The target was a DUF4258 domain-containing protein from Actinomycetes.

Target sequence: MRIRVTRSARKYRIGNGHIIAALVSADAPIIDGDARTYVGVDDRGVALEIVVVPDDRRPGGWAVIHAMPTSYRIRSVGGEHREG

Starting antibody Fv, numbered sequentially along each chain: VH: EVQLVESGPGLVKPSETLSLTCTVSRFSISDYSLTWIRQPPGKGLEWIGGIRPSGRTYYSSWAKSRVTISVDTSKNQFSLKLSSVTAADTAVYYCARGGEDGYSEDYKFDLWGQGTLVTVSS VL: DIQMTQSPSSLSASVGDRVTITCQSIKSLRHNLVGWYQQKPGKAPKLLIYEADTLQSGVPSRFSGSGSGTDFTLTISSLQPEDFATYYCAGYDLSSSVVTFGQGTKVEIK

Computed backbone of the complex, before any changes:
Amino acid sequence: MRIRVTRSARKYRIGNGHIIAALVSADAPIIDGDARTYVGVDDRGVALEIVVVPDDRRPGGWAVIHAMPTSYRIRSVGGEHREG
Amino acid sequence: EVQLVESGPGLVKPSETLSLTCTVSRFSISDYSLTWIRQPPGKGLEWIGGIRPSGRTYYSSWAKSRVTISVDTSKNQFSLKLSSVTAADTAVYYCARGGEDGYSEDYKFDLWGQGTLVTVSS
Amino acid sequence: DIQMTQSPSSLSASVGDRVTITCQSIKSLRHNLVGWYQQKPGKAPKLLIYEADTLQSGVPSRFSGSGSGTDFTLTISSLQPEDFATYYCAGYDLSSSVVTFGQGTKVEIK
């Protein structure tokens, strides 16, 4: 899998090596159109949510558009919420 | 300095094809998703569709059967053709640039042309 | 295509007021790919917020965005005279590659 990490994937400042490690360890992705969502544990033991799409710049490659620790998923504080 | 400029006929007859060109300066159209958006007078924004650096086009559901978006990289231009126009197609037409990272920034329109009014009238 | 419903359709407020505009997607936008745009009469729209809560460069810090899933909010913490405009959200559905604008919210300054 040839992978490019995009600017949007850097929002949570996860290093490229950690992203790759989590992708290698991840189970089957959730597929949504061209997008693939992986959850995997990186080389530090941190669970990451990673989204990839086909790379516009490199045919046959993939672009990471989102990489976030799963612990960062927080419920809305400004409104009503329900148990997840 | 204006970086995107829409051009084309301001008046189009019903049933004909509306044809617009966006001329781009100061950046390469090969590096960004490129988009057409319209706004009927006094109404809201309506996304038409765009083209990614890969050449793949994507359209709103209403546009799929009527719209062709294409690029001419040698002139740094991209274009819109909208077939079989009616009065409902009267609008200000904008070209816009999406982000440089494709999919995740296809909605991030950080540069816009000034817009050009196209009127569909007999 | 996804549907984006903005509310209110218009509002009037005084300088210094906190203004909140909401946008609701019929479908959950898993990666919060929502932008907010300001448009003044006779002008092209200007990007304010992207990815639900990220402030575009050069935009005043009184603008902020929030939300996830189906519910997204633009907030102006202290309304200024230059903030008289119409505001639009734009939602992006990765599965269909479709962008949809909300209907717009006109903000009038008293």
């Amino acid at each position: 899998m040839r992978i490019r990490v995009t600017r949007s994937a850097r929002k949570y400042r996860i290093g490229n090596g950690h992203i790759i490690a989590a992708l290698v360890s991840a189970d089957a992705p959730i597929i949504d159109g061209d997008a693939r969502t992986y959850v995997g544990v990186d080389d530090r033991g941190v669970a990451l949510e990673i989204v990839v799409v086909p790379d516009d710049r490199r045919p046959g490659g993939w672009a990471v558009i989102h990489a976030m620790p799963t612990s960062y998923r927080i419920r809305s504080v400004g409104g009503e919420h329900r148990e997840g | 300095e204006v970086q995107l400029v829409e051009s084309g006929p301001g008046l189009v007859k019903p049933s004909e094809t509306l044809s617009l060109t966006c001329t781009v300066s100061r950046f390469s159209i090969s590096d960004y998703s490129l988009t057409w958006i319209r706004q009927p007078p006094g109404k809201g924004l309506e996304w038409i569709g765009g083209i990614r650096p890969s050449g793949r086009t994507y359209y709103s559901s209403w546009a799929k059967s009527r719209v062709t978006i294409s690029v001419d990289t040698s002139k740094n231009q991209f274009s819109l053709k909208l077939s079989s126009v009616t009065a409902a197609d009267t609008a200000v037409y904008y070209c816009a640039r999406g982000g440089e990272d494709g999919y995740s920034e296809d909605y991030k329109f950080d540069l816009w042309g000034q817009g050009t009014l196209v009127t569909v009238s007999s | 295509d996804i549907q984006m419903t903005q509310s209110p359709s218009s509002l009037s407020a005084s300088v210094g007021d906190r203004v909140t505009i909401t946008c609701q997607s019929i479908k959950s936008l898993r990666h919060n790919l929502v932008g907010w745009y300001q448009q003044k009469p006779g002008k092209a729209p200007k990007l304010l917020i992207y990815e639900a809560d990220t402030l575009q460069s050069g935009v005043p810090s009184r603008f902020s965005g929030s939300g996830s899933g189906t519910d997204f909010t633009l907030t102006i913490s202290s309304l200024q005279p230059e903030d008289f405009a119409t505001y639009y959200c734009a939602g992006y559905d990765l599965s269909s590659s479709v962008v949809t604008f909300g209907q717009g919210t006109k903000v009038e300054i008293k």

All structures and binding effects described here were computed rather than measured.

## Design 1

Heavy-chain Y103P with light-chain H31F left predicted affinity far below that of the starting design. Heavy-chain Tyr103 had hydrogen-bonded to target Asp34 and rested against Val53 and Pro54, while light-chain His31 had met target Val51. The variant could not be placed reliably, and the starting design remained the current lead.

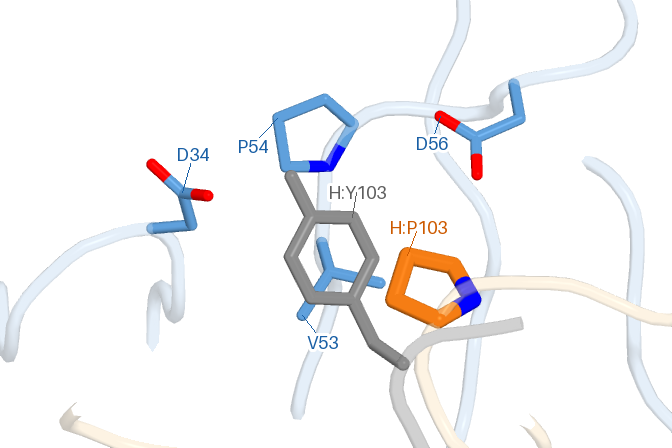
Heavy-chain Y103P beside target Asp34, Val53, Pro54 and Asp56, with the old side chain gray, the new one orange and target residues blue. Each close-up shows one of several predicted models, with close polar atoms joined by dashes; a bond that most other predictions lack is treated as absent in the text.

## Design 2

With heavy-chain R52S and light-chain E51Q, the antibody was expected to bind far worse. Heavy-chain Arg52 had lain against target Asp56, and light-chain Glu51 had grazed target Ser8 and Lys11. Removing two complementary charges may have mattered, but no dependable structure emerged to support this.

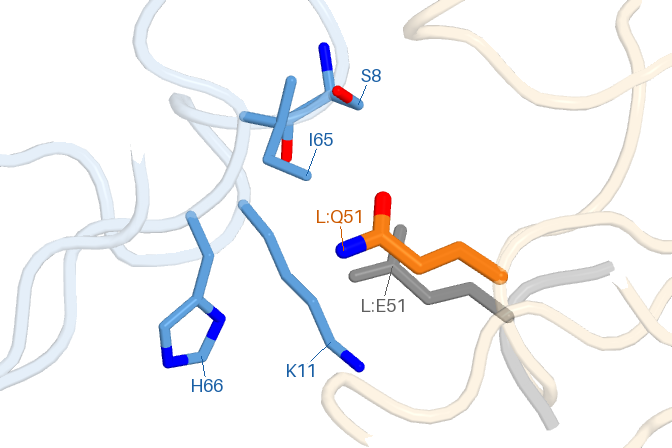
Light-chain E51Q near target Ser8, Lys11, Ile65 and His66.

## Design 3

The net prediction for heavy-chain D31R with light-chain L94T was poorer binding. Heavy-chain Asp31 had brushed target Arg57, and light-chain Leu94 had leaned on target Ile65. The new arrangement was uncertain, although charge repulsion and reduced hydrophobic contact were both plausible costs.

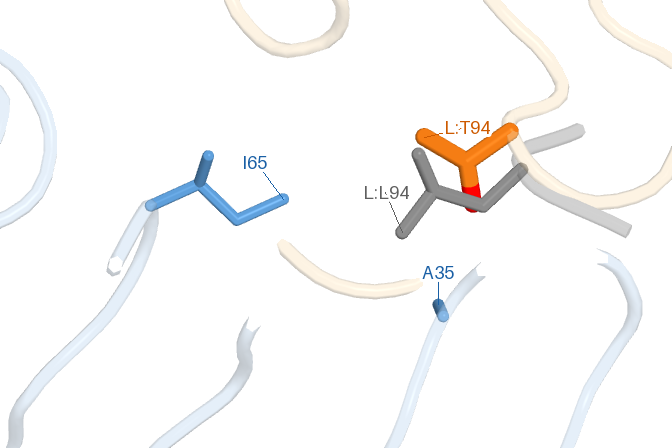
Light-chain L94T beside target Ala35 and Ile65.

## Design 4

The variant carrying heavy-chain E100D and light-chain H31F was predicted to bind worse. Heavy-chain Glu100 had formed a salt bridge with target Arg7 and a backbone hydrogen bond to Arg57. The shorter aspartate might have reached Arg7 less easily, or phenylalanine fitted poorly beside target Val51, but the complex was too uncertain to tell.

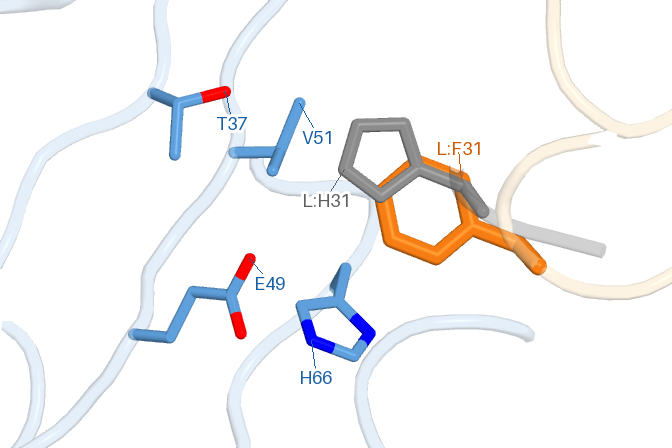
Light-chain H31F among target Thr37, Glu49, Val51 and His66.

## Design 5

Heavy-chain P53N with light-chain E51P sharply diminished computed affinity relative to the current lead. Heavy-chain Pro53 had contacted target Asp56, while light-chain Glu51 had only skirted the target. No reliable placement resulted; removing one proline and introducing another may have disturbed either loop.

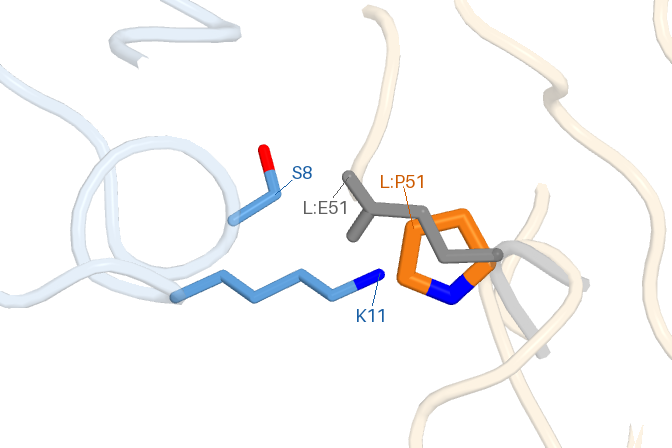
Light-chain E51P near target Ser8 and Lys11.

## Design 6

When heavy-chain P53A and light-chain T54S were made, modelled binding worsened. Both trimmed side chains, the first against target Asp56 and the second in marginal contact with target Lys11. Without a credible bound structure, the contacts did not explain the decline.

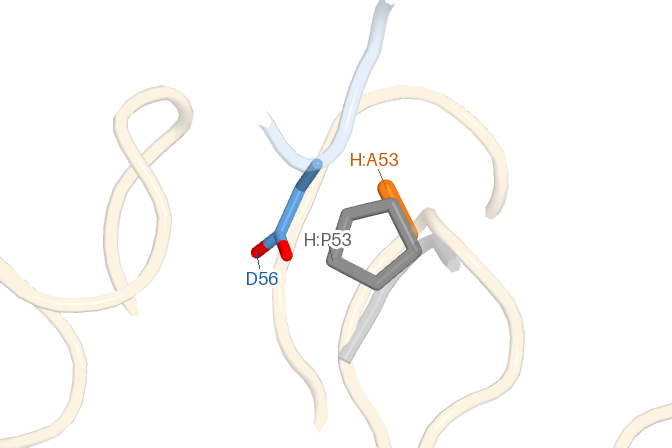
Heavy-chain P53A beside target Asp56.

## Design 7

For heavy-chain P53S and Y103F, the overall prediction was much poorer binding. Serine replaced the proline ring against target Asp56, and phenylalanine lacked the hydroxyl available for bonding to target Asp34. The binding geometry was unresolved, and neither mutation could be blamed alone.

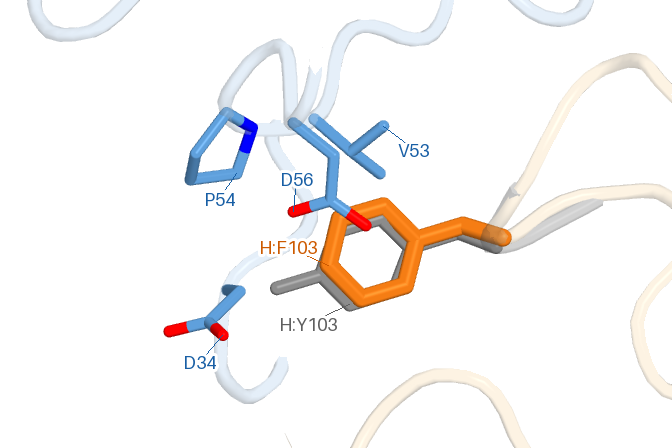
Heavy-chain Y103F with target Asp34, Val53, Pro54 and Asp56.

## Design 8

The heavy-chain D31S and S104I variant was predicted to bind far worse. Heavy-chain Asp31 had made little contact, but Ser104 had hydrogen-bonded to target Ser8 and nestled against target Ile65. Isoleucine added bulk and removed the hydroxyl, a possible cause, although the variant's placement was unreliable.

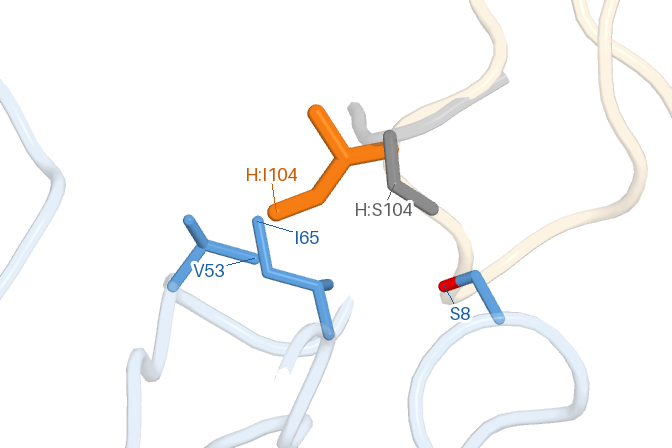
Heavy-chain S104I, overlaid on the earlier design's pose, with target Ser8, Val53 and Ile65.

## Design 9

Heavy-chain R56L with light-chain S95R greatly reduced predicted affinity, so the starting design was still the current lead. Leucine could not preserve the salt bridge from heavy-chain Arg56 to target Asp34. Light-chain Ser95 had touched target Asp32, but an arginine there apparently did not compensate, and no trustworthy complex emerged.

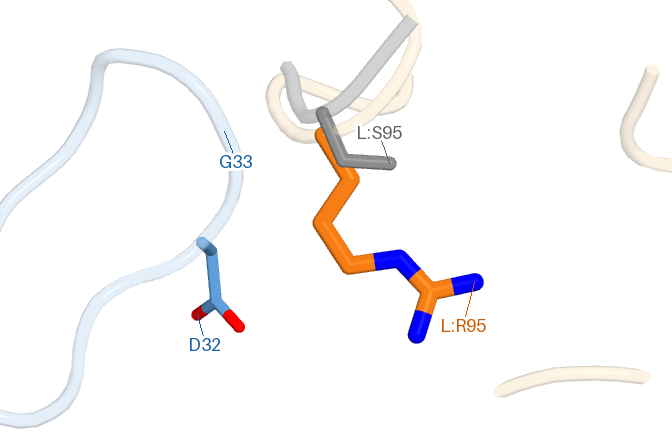
Light-chain S95R beside target Asp32 and Gly33.

## Design 10

With heavy-chain Y103N and light-chain H31I, the antibody was expected to bind far better. Heavy-chain Asn103 gave up the bond to target Asp34 but hydrogen-bonded to Arg4, Asp56 and the backbone of Pro54 and Asp56, while fitting against Val53 and Ala63. Light-chain residue 31 exchanged target Val51 for Ile65 and His66. Further hydrogen bonds joined heavy-chain Ser54 to target Asp56, heavy-chain Asp101 to target Arg4, and light-chain Glu51 to target Ser8.

A compact amide that both donates and accepts hydrogen bonds probably suited the polar site, as an aliphatic side chain suited target Ile65, though their contributions were not separated. Both mutations were carried forward.

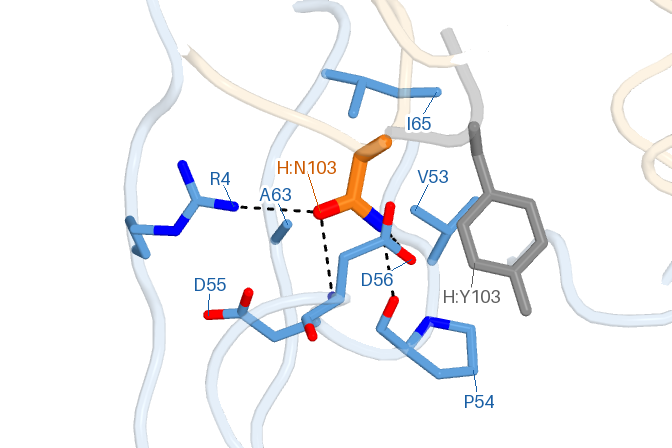
Heavy-chain Y103N among target Arg4, Val53, Pro54, Asp56 and Ala63.

## Design 11

The computed result for heavy-chain E105V with light-chain I31F was much poorer binding. In the current lead, heavy-chain Glu105 formed a salt bridge with target Arg7, and light-chain Ile31 contacted target Ile65 and His66. The variant could not be positioned with confidence; the lost charge, the larger ring or both may have been responsible.

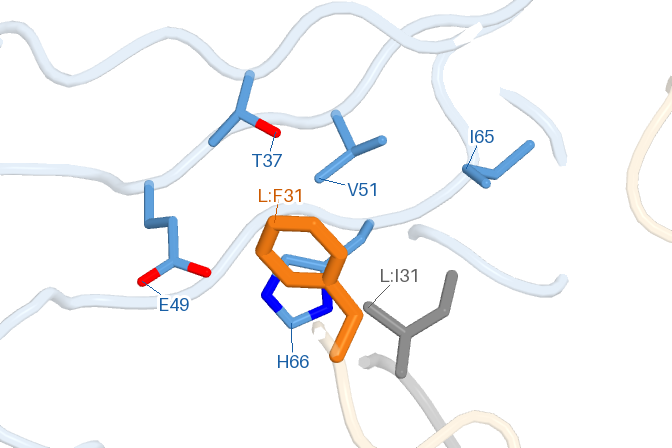
Light-chain I31F near target Val51, Ile65 and His66.

## Design 12

The heavy-chain Y58N and S104L variant was predicted to bind worse. Heavy-chain residue 58 lost its faint contact with target Asp34, and Leu104 touched target Ser8 and Ile65 without serine's hydrogen bond. Bonds from heavy-chain Arg52 and Ser54 to target Asp56, and from heavy-chain Asp101's backbone to target Arg4, also disappeared. These losses apparently outweighed gains such as a salt bridge between heavy-chain Glu100 and target Arg57.

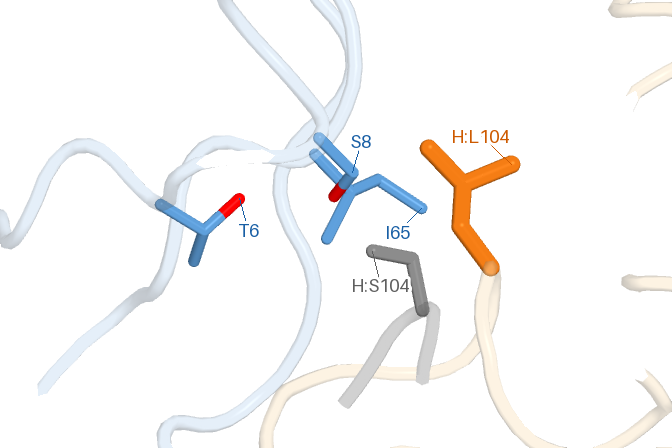
Heavy-chain S104L beside target Thr6, Ser8 and Ile65.

## Design 13

Heavy-chain S54F and S104L lowered modelled affinity relative to the current lead. Heavy-chain Phe54 lay against target Asp56 and Arg57 in place of a backbone hydrogen bond, while heavy-chain Leu104 kept only the contact with target Ile65. The antibody shifted and lost hydrogen bonds to target Arg4 and Arg7, suggesting that the added bulk was poorly accommodated.

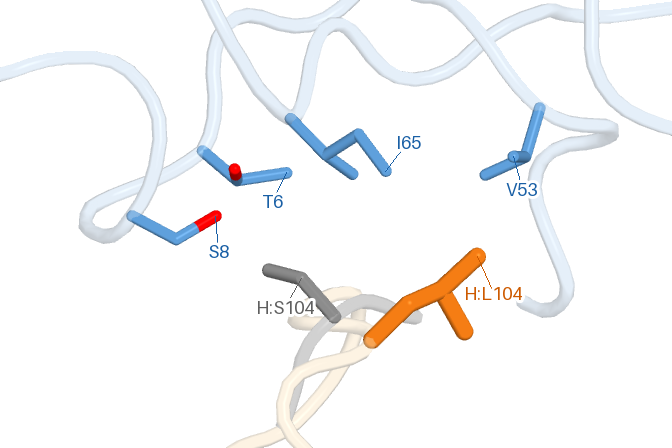
Heavy-chain S104L with target Thr6, Ser8, Val53 and Ile65.

## Design 14

When heavy-chain D31H and D106P were made, predicted binding improved, although neither new residue contacted the target steadily. Heavy-chain Asp31 had bonded through its backbone to target Arg57, whereas heavy-chain Asp106 had sat near the like charge of target Asp56, so relief of repulsion was a plausible explanation.

Heavy-chain Asp101 gained a salt bridge to target Arg57, and heavy-chain Glu105 a hydrogen bond to target Ser8, while three hydrogen bonds involving backbone atoms were lost. Both mutations entered the current lead.

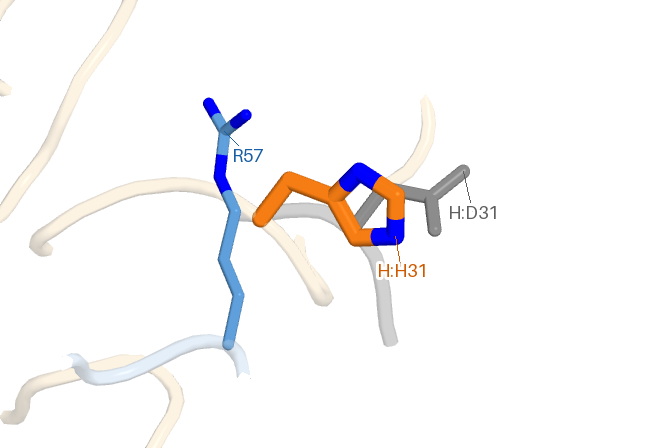
Heavy-chain D31H near target Arg57.

## Design 15

The net prediction for heavy-chain L34W and Y58F was essentially unchanged binding. Heavy-chain residue 34 made no lasting target contact in either form, and residue 58 lost only a glancing contact with target Asp34. Neither mutation was kept.

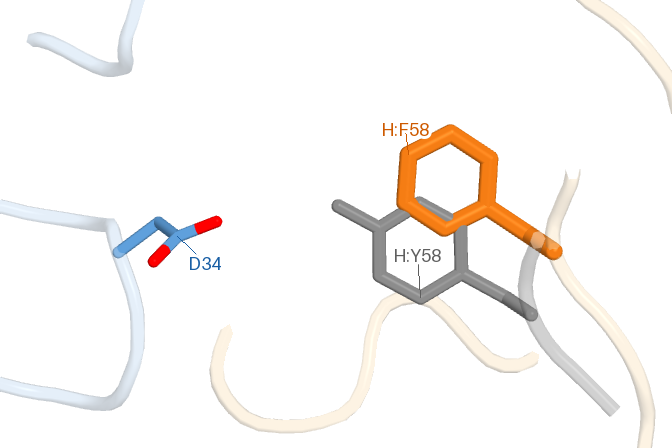
Heavy-chain Y58F near target Asp34.

## Design 16

The variant with heavy-chain S104V and light-chain R30I was predicted to bind worse. Heavy-chain Val104 still touched target Thr6 and Ile65 but lost the hydrogen bond to Ser8. Light-chain Arg30 had formed a salt bridge with target Asp32 and hydrogen bonds to Thr37 and Arg73, whereas isoleucine made only faint contacts. The antibody shifted, and although light-chain Lys27 paired with target Asp32, salt bridges to target Arg7 and Arg57 were lost.

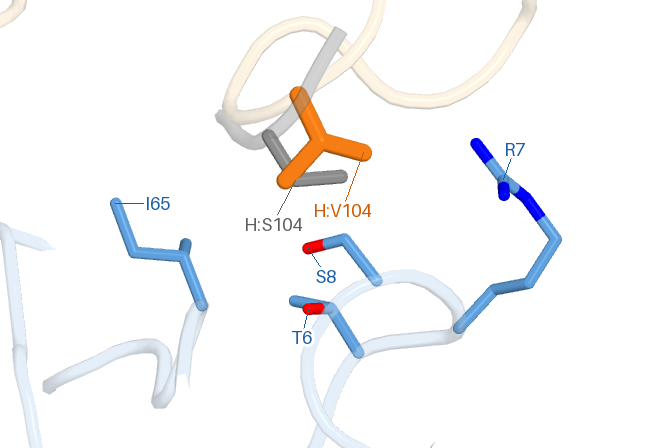
Heavy-chain S104V among target Thr6, Arg7, Ser8 and Ile65.

## Design 17

Heavy-chain R52F with light-chain R30S diminished computed affinity relative to the current lead. Heavy-chain Phe52 made fuller contact with target Asp56, but light-chain Ser30 kept only its backbone bond to target Arg73, and heavy-chain Glu105 lost its bond to target Ser8. Losing arginine's interactions with target Asp32 and Thr37 probably contributed.

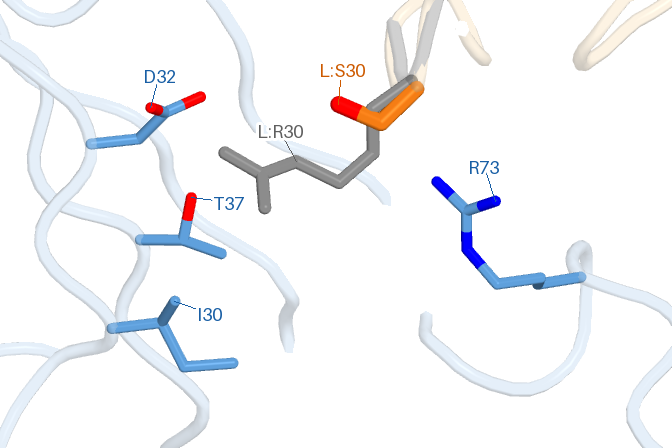
Light-chain R30S with target Ile30, Asp32, Thr37 and Arg73.

## The final design

Design 14 was the best overall, carrying heavy-chain D31H, Y103N and D106P and light-chain H31I. It was predicted to bind far better than the starting design, with moderate confidence in the modelled interface.

Final sequence: VH: EVQLVESGPGLVKPSETLSLTCTVSRFSISHYSLTWIRQPPGKGLEWIGGIRPSGRTYYSSWAKSRVTISVDTSKNQFSLKLSSVTAADTAVYYCARGGEDGNSEPYKFDLWGQGTLVTVSS VL: DIQMTQSPSSLSASVGDRVTITCQSIKSLRINLVGWYQQKPGKAPKLLIYEADTLQSGVPSRFSGSGSGTDFTLTISSLQPEDFATYYCAGYDLSSSVVTFGQGTKVEIK

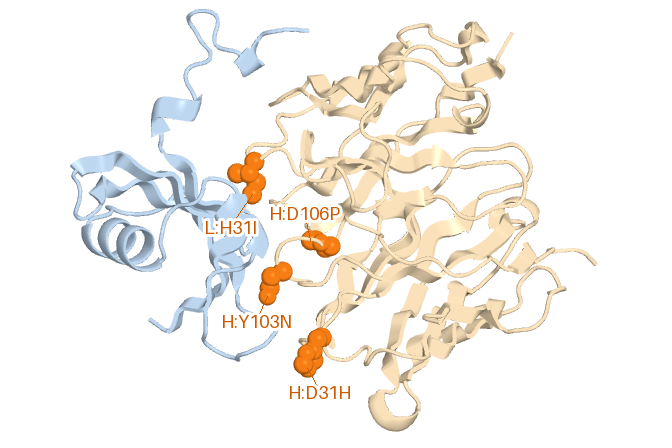
The final complex, with the target pale blue, the antibody pale orange and side chains that differ from the start as orange spheres.

The predictions favored an interface centered on a polar heavy-chain CDR3, although paired mutations left individual preferences tentative. Acidic Glu100 and Asp101 met target Arg4, Arg7 and Arg57, a compact Asn103 bonded to target Arg4 and Asp56, and a small Ser104 bonded to target Ser8. An uncharged residue appeared preferable at position 106. Around this loop, the favored design placed heavy-chain Arg56 and light-chain Arg30 against target Asp34 and Asp32, light-chain Asp53 against target Lys11, and aliphatic light-chain Ile31 against target Ile65 and His66.

The predictions disfavored designs with larger hydrophobic residues at heavy-chain position 104 or phenylalanine at light-chain position 31, and those that replaced heavy-chain Pro53, light-chain Glu51 or the charged residues forming salt bridges with the target.